# Designing a nanobody against a DUF4440 protein

The target is a DUF4440 domain-containing protein from Pseudomonas oryzihabitans: MHPEQEIAQHIRELERQRYEAMVEGDCDTFRRLADPRLLYIHTNGLVDTLESYLEKLRSGYYVYHSIDHPIEHLEIDSLWAFVVGEMNCAMSVNGHAKTHHNRAAATWIHANGEWKLRSYQATPLK

The starting nanobody, numbered sequentially along its chain: QVQLVESGGGLVQPGRSLRLSCAASGYTISKKAMAWYRQAPGKQRELVASININGITNYADSVKGRFTISRDNGKNTVYLQMNSLKPEDTAVYYCNVRNKPYWGQGTQVTVSS

Folding the sequences together gives this model.
Amino acid sequence: MHPEQEIAQHIRELERQRYEAMVEGDCDTFRRLADPRLLYIHTNGLVDTLESYLEKLRSGYYVYHSIDHPIEHLEIDSLWAFVVGEMNCAMSVNGHAKTHHNRAAATWIHANGEWKLRSYQATPLK
Amino acid sequence: QVQLVESGGGLVQPGRSLRLSCAASGYTISKKAMAWYRQAPGKQRELVASININGITNYADSVKGRFTISRDNGKNTVYLQMNSLKPEDTAVYYCNVRNKPYWGQGTQVTVSS
């Protein structure tokens, strides 16, 4: 298998695992997949750090009920991967039901022998 | 080998209650997301209730206020308390480890007068 194809396959699996962790409320798995410097940019412009995001996930401030996340574009380098797709979800924010239909961009970096989520940004679709 | 065994189904009149159980073996559910699904004849399987790793629950709109998902980690078992049952609740009910291919055999619930 070509090395780029192996990296691409791995990134697709990491994306799946990250979204599954969000739906499950699995803070331990999400932490393992993320770089400590993560900036998570929400559609309203709010920026969570890794720790503030995890506290909201752990406490039930963010609760994801379902996430559909097809990948549309995947750019691979030896040190980074850039993922663009959709993130369509049903969730609750602070107990209030929300439905989102978003374009999502995620950057994974290769650091210390591992791939970690470095940044995430969502932009609303109509 | 992972095994999920649903029980507690049956034939009941509208307005009555049933409690479904899902006993797990070969897999510890205490820190897992669990769900109940149902499938009526000729329909697709639909999510009824879920409980995430942190104990936070979610319900389909059609069952909110009537059904309650819970778990007993000491018994490695998930429950679905079904109150105020309606004929449209008639289905085979399945439990599932969320995002995993582990399904039980299902238990039939029939609500008719």

All structures and binding outcomes here were computed, and none was measured.

Design 1. The nanobody carrying Asn52Gly in CDR2 and Arg98Leu in CDR3 was predicted to bind far less avidly than the starting design. Asn52 had rested against target Glu24, and Arg98 had hydrogen-bonded to the backbone of target His65, which a leucine side chain cannot do. The model found no reliable pose, and neither mutation was kept.

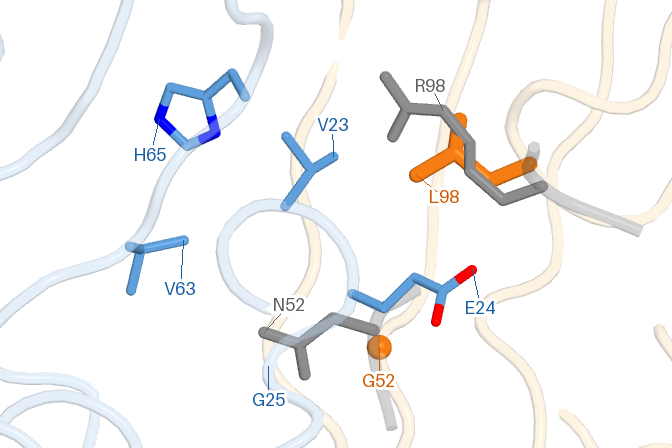
Arg98Leu and Asn52Gly overlaid on the earlier pose near target Glu24 and His65, with old side chains gray, new ones orange and target residues blue. Here and below, any dashes link polar atoms that lie close in one sampled model; only those that persist from model to model count as bonds in the text.

Design 2. Asn54Leu with Lys100Asn was a large predicted setback. Binder Asn54 had hydrogen-bonded to the backbone of target Gly25 and leaned on Arg58, while Lys100 only grazed target Glu20. Losing the amide at 54 may have mattered, but the new placement was too uncertain to tell.

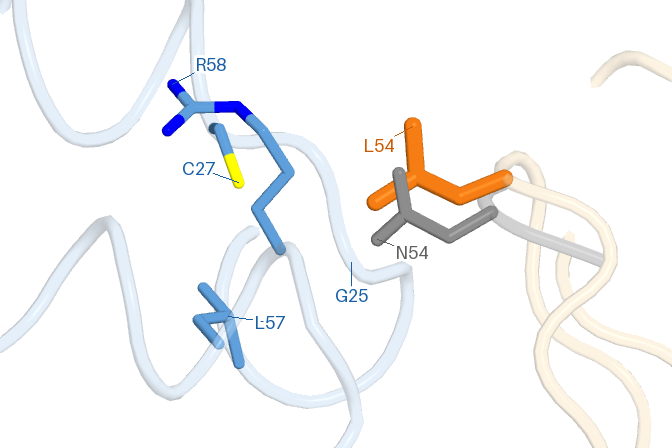
Asn54Leu near target Gly25 and Arg58.

Design 3. After Asn58Trp and Arg98Gln, the computed affinity was much higher. Trp58 still lay against target His65 but hydrogen-bonded to Ser92 instead. Gln98 preserved the bond to the His65 backbone and added packing on Val23 and His65. Elsewhere, binder Lys32 gained a salt bridge to target Glu20, Ala33 reached Val23 and framework Leu47 met His65, although some CDR2 packing was lost. Fuller coverage of Val23 and His65 plausibly helped, and this became the best design so far.

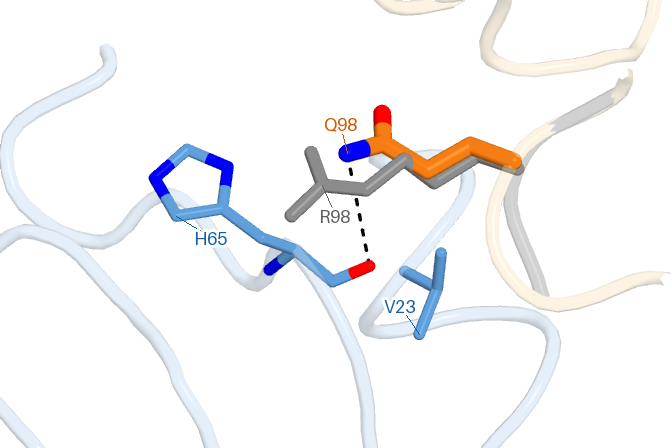
Arg98Gln beside target Val23 and His65, with the old binder overlaid on the new pose.

Design 4. The modelled grip of the Asn54Asp, Ile56Leu variant was much looser than before, with no dependable pose. Binder Ile56 had sat against target Ser59 and Gly60. Aspartate resembles asparagine in shape, but it cannot donate a hydrogen bond and brings negative charge toward an acidic patch, either of which could have hurt.

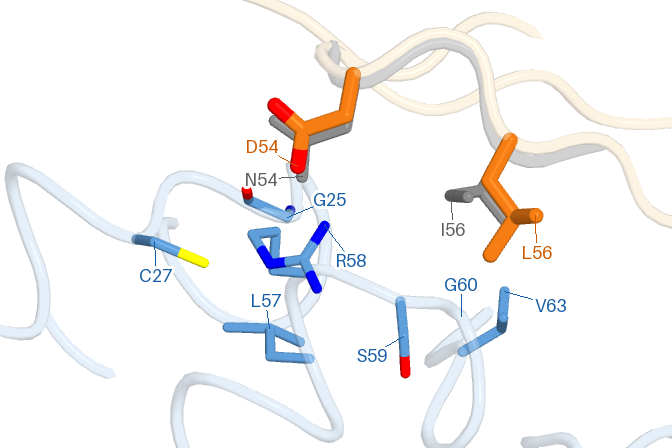
Ile56Leu and Asn54Asp overlaid on the earlier pose near target Gly25, Ser59 and Gly60.

Design 5. Per the model, Lys32Arg and Ala33Leu in CDR1 moved binding sharply downward. Lys32 had paired with target Glu20, and Ala33 had nestled against Val23 and Glu24 on the same helix. The variant could not be placed reliably. Since the positive charge remained, extra bulk was a possible cause.

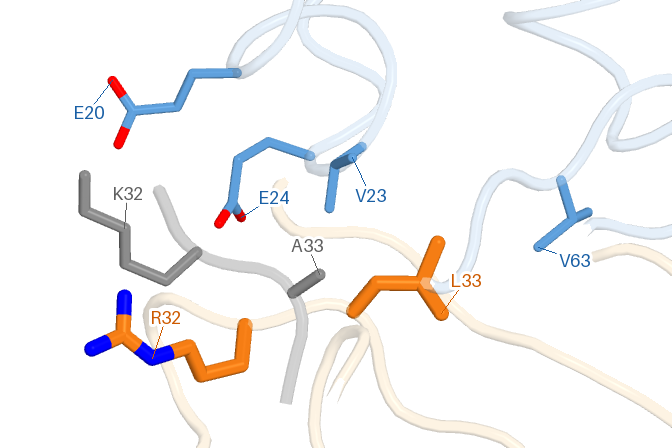
Ala33Leu and Lys32Arg near target Glu20, Val23 and Glu24.

Design 6. The Ile53Val, Ile56Leu variant was predicted to bind less avidly than the best design so far. Val53 retained the backbone-to-backbone bond with target Glu24 but no longer touched Gly25, and Leu56 kept Gly60 but lost Ser59. Binder Ala33 and Gln98 also lost packing. Even these conservative mutations apparently loosened the fit, so design 3 stood.

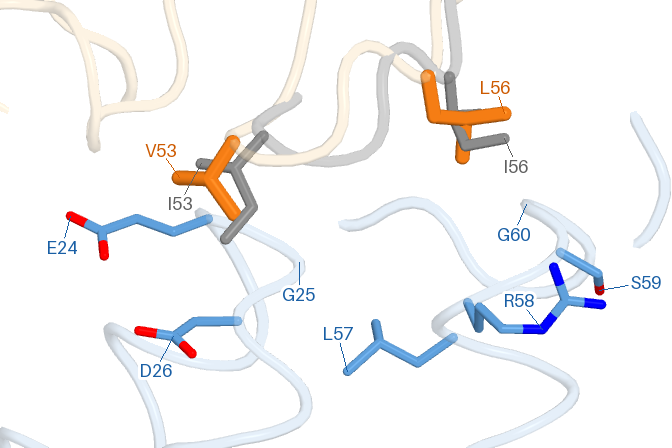
Ile53Val and Ile56Leu near target Glu24, Gly25, Ser59 and Gly60.

Design 7. Lys31Arg with Ser50Gln was a predicted improvement. Both original residues had made only glancing contact. Arg31 now formed a salt bridge with target Asp26, while Gln50 packed against His65 and hydrogen-bonded to it and to the Tyr64 backbone. The longer side chains seemed to reach polar partners that the old ones missed, and both mutations were carried forward.

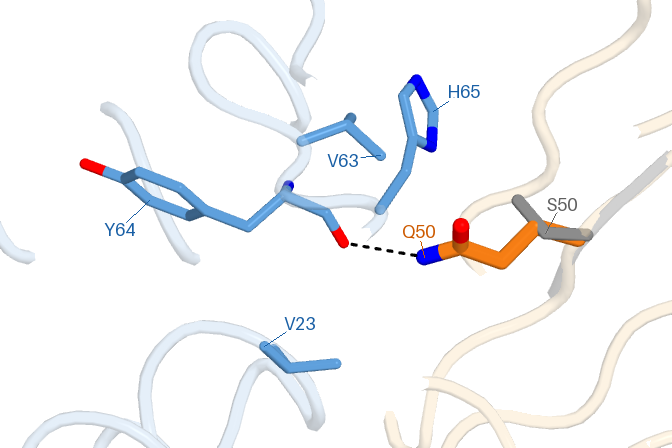
Ser50Gln beside target Tyr64 and His65.

Design 8. After Arg31Lys and Lys100Leu, the predicted affinity was far lower. Lys31 lost the bridge to target Asp26. Binder Lys100 had by then paired with target Glu20, despite lying near the positive Arg16, whereas Leu100 made no lasting contact. The Lys32 bridge to target Glu24 also disappeared, suggesting that lost charge pairing was costly.

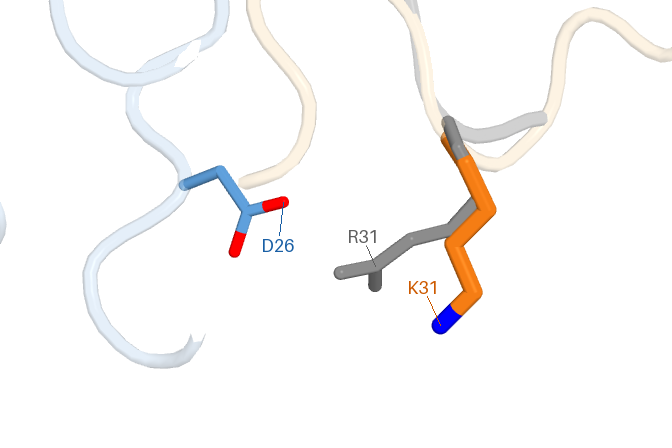
Arg31Lys near target Asp26.

Design 9. With Arg31Lys, Thr57Pro and Pro101Ser, the computed grip was much looser than in design 7. Binder positions 57 and 101 had no stable target contact before or after. The Asp26 bridge vanished again, as did contacts from binder Ala33, Trp58 and Asn99. This pointed to a role for Arg31, although adding and removing prolines could also have altered the backbone.

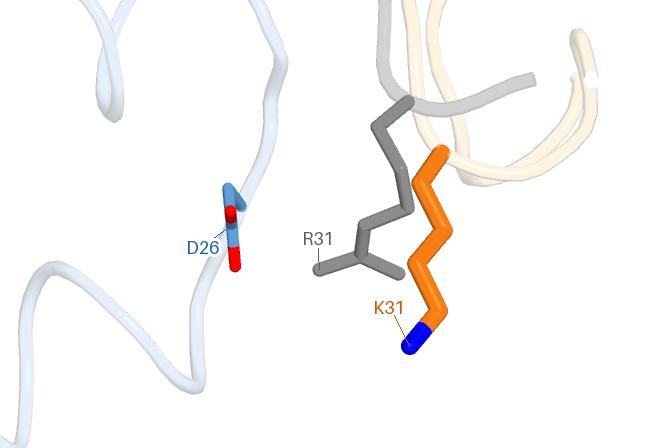
Arg31Lys and target Asp26.

Design 10. In the model, Lys32Leu, Ile53Val and Gln98Leu sent binding steeply downward and left no trustworthy pose. The leucines could reproduce neither the salt bridge to target Glu24 nor the hydrogen bond to the His65 backbone, and valine shortened the side chain covering Glu24 to Asp26. The separate costs could not be resolved.

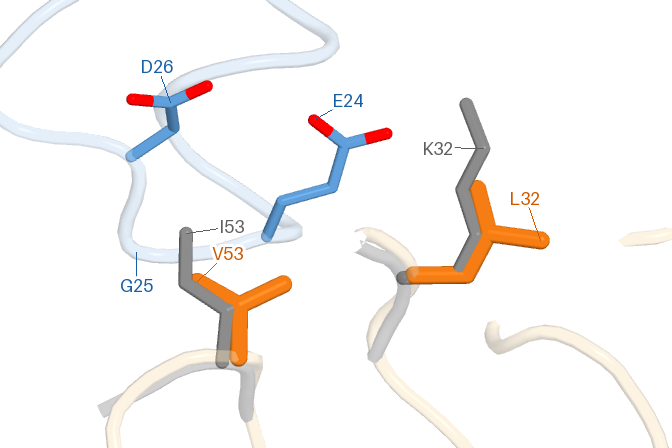
Ile53Val and Lys32Leu overlaid on the earlier pose near target Glu24, Gly25 and Asp26.

Design 11. The Ala33Arg, Asn99Ser variant was expected to bind far less avidly than the best design so far. Arg33 added hydrogen bonds to the backbone of target Val23, Tyr64 and His65. However, Ser99 gave up asparagine's packing on Val23 and Ser66 and its bond to the Ile67 backbone, bonding to Glu24 instead. Binder Lys32, Leu47 and Gln50 each lost a contact too. The new bonds apparently did not repay the disruption.

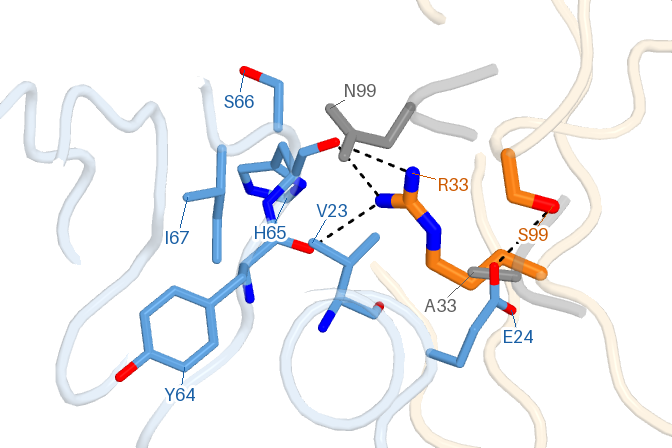
Ala33Arg and Asn99Ser near target Val23, Glu24, His65 and Ile67.

Design 12. Lys32Arg, Gln50Asn and Trp58Gln amounted to a major predicted setback. The mutations altered the binder's partner for target Glu24 and two residues lying against His65. With no credible pose, contacts could not explain the result, though Lys32Arg had also appeared in design 5.

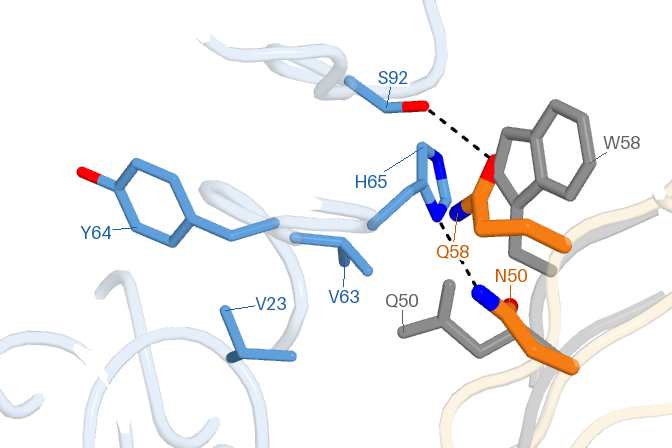
Trp58Gln and Gln50Asn near target Tyr64, His65 and Ser92.

Design 13. After Lys32His, Asn52Phe and Asn99Leu, the modelled affinity was much lower and the placement uncertain. Histidine, usually neutral, was probably a poor partner for target Glu24. Leucine could not supply the side-chain bond to the Ile67 backbone, and phenylalanine added bulk where Asn52 had only brushed the target.

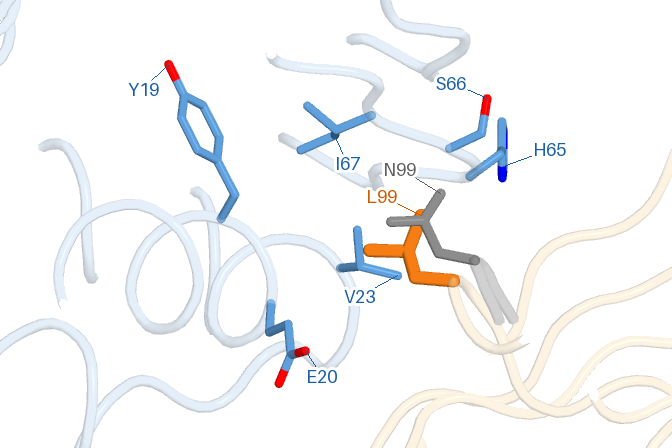
Asn99Leu overlaid on the earlier pose near target Val23, Ser66 and Ile67.

Design 14. The predicted grip of the Arg31Phe, Lys100Asn variant was far looser than before, and no convincing pose emerged. The mutations removed the positive charges paired with target Asp26 and Glu20. As in design 8, losing both bridges was a plausible explanation.

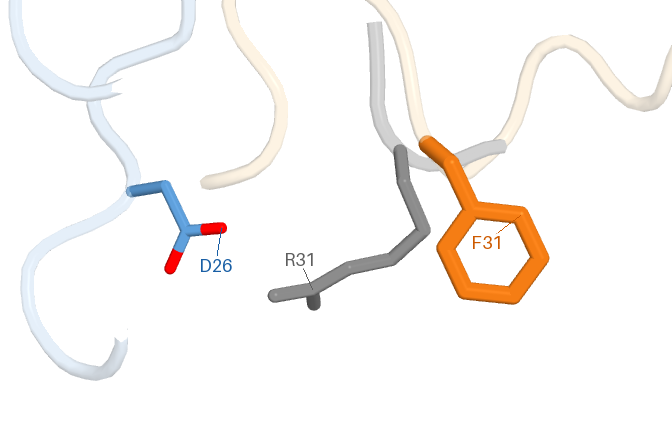
Arg31Phe near target Asp26.

Design 15. Per the model, Thr28Ser, Gln50Ser and Trp58Thr moved binding upward from design 7. Binder residue 28 made no persistent contact in either form. Ser50 gave up glutamine's hydrogen bonds, and Thr58 lost the bond to target Ser92 but packed on Val63 as well as His65. The contacts did not readily explain the gain, though smaller residues may have sat more easily against this strand. All three mutations were kept.

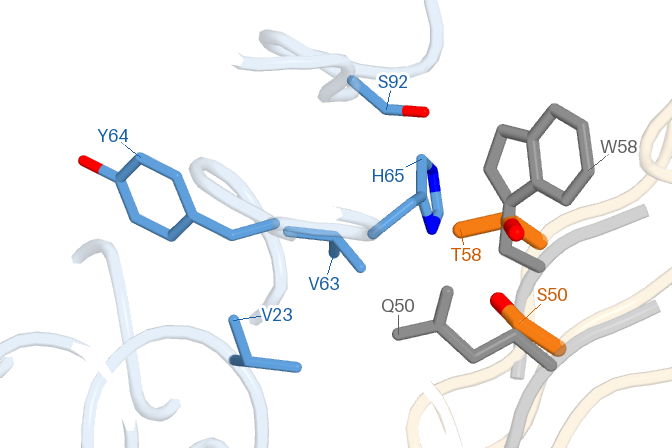
Trp58Thr and Gln50Ser near target Val63, His65 and Ser92.

Design 16. The Ala33Met, Asn54Trp variant was predicted to bind much less avidly than the best design so far, and its pose was unresolved. Methionine enlarged the small side chain against target Val23, and tryptophan replaced the amide bonded to the Gly25 backbone. Crowding at either site was possible.

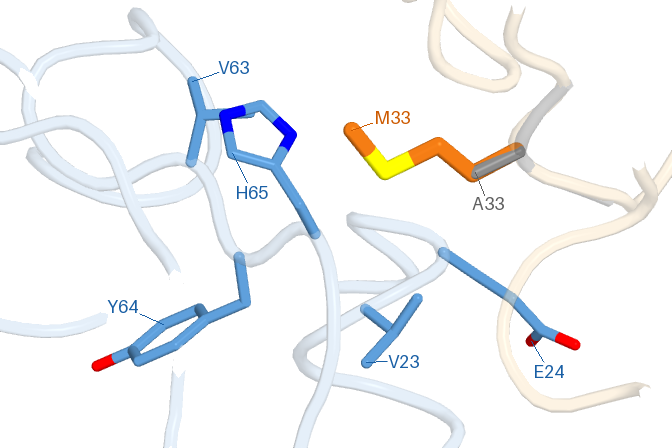
Ala33Met overlaid on the earlier pose near target Val23 and Glu24.

Design 15 was the best overall, with a confidently modelled interface and far stronger predicted binding than the start. Its net mutations were Thr28Ser, Lys31Arg, Asn58Thr and Arg98Gln.

Final sequence: QVQLVESGGGLVQPGRSLRLSCAASGYSISRKAMAWYRQAPGKQRELVASININGITTYADSVKGRFTISRDNGKNTVYLQMNSLKPEDTAVYYCNVQNKPYWGQGTQVTVSS

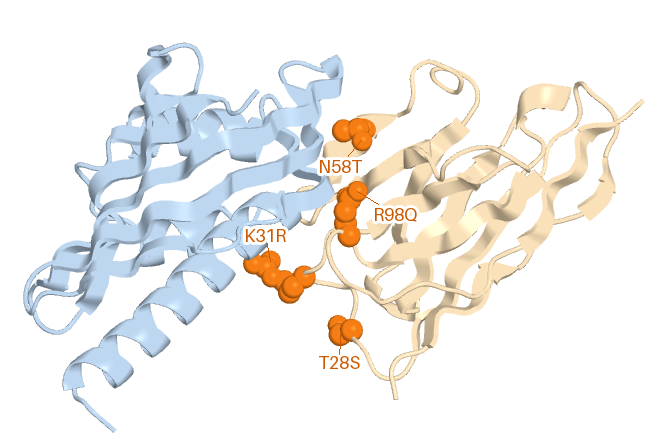
The final complex, with the target pale blue, the binder pale orange and side chains that differ from the start as orange spheres.

No mutation was tested alone, so the lessons for individual positions are inferences. The predictions favor positive side chains facing the target's acidic Glu20, Glu24 and Asp26, supplied by binder Arg31, Lys32 and Lys100. They favor a small Ala33 against target Val23, isoleucines at binder 53 and 56 against Glu24 to Asp26 and Ser59 to Gly60, and asparagines at 54 and 99 to bond to the Gly25 and Ile67 backbones. Target His65 was best covered by binder Leu47, Thr58 and Gln98, with no need for hydrogen bonds from position 50.

The predictions argue against removing those charges, replacing Lys32 even with arginine, enlarging Ala33, or exchanging the amides at 54, 98 and 99 for hydrophobic side chains. Extra hydrogen bonds alone did not guarantee better predicted binding.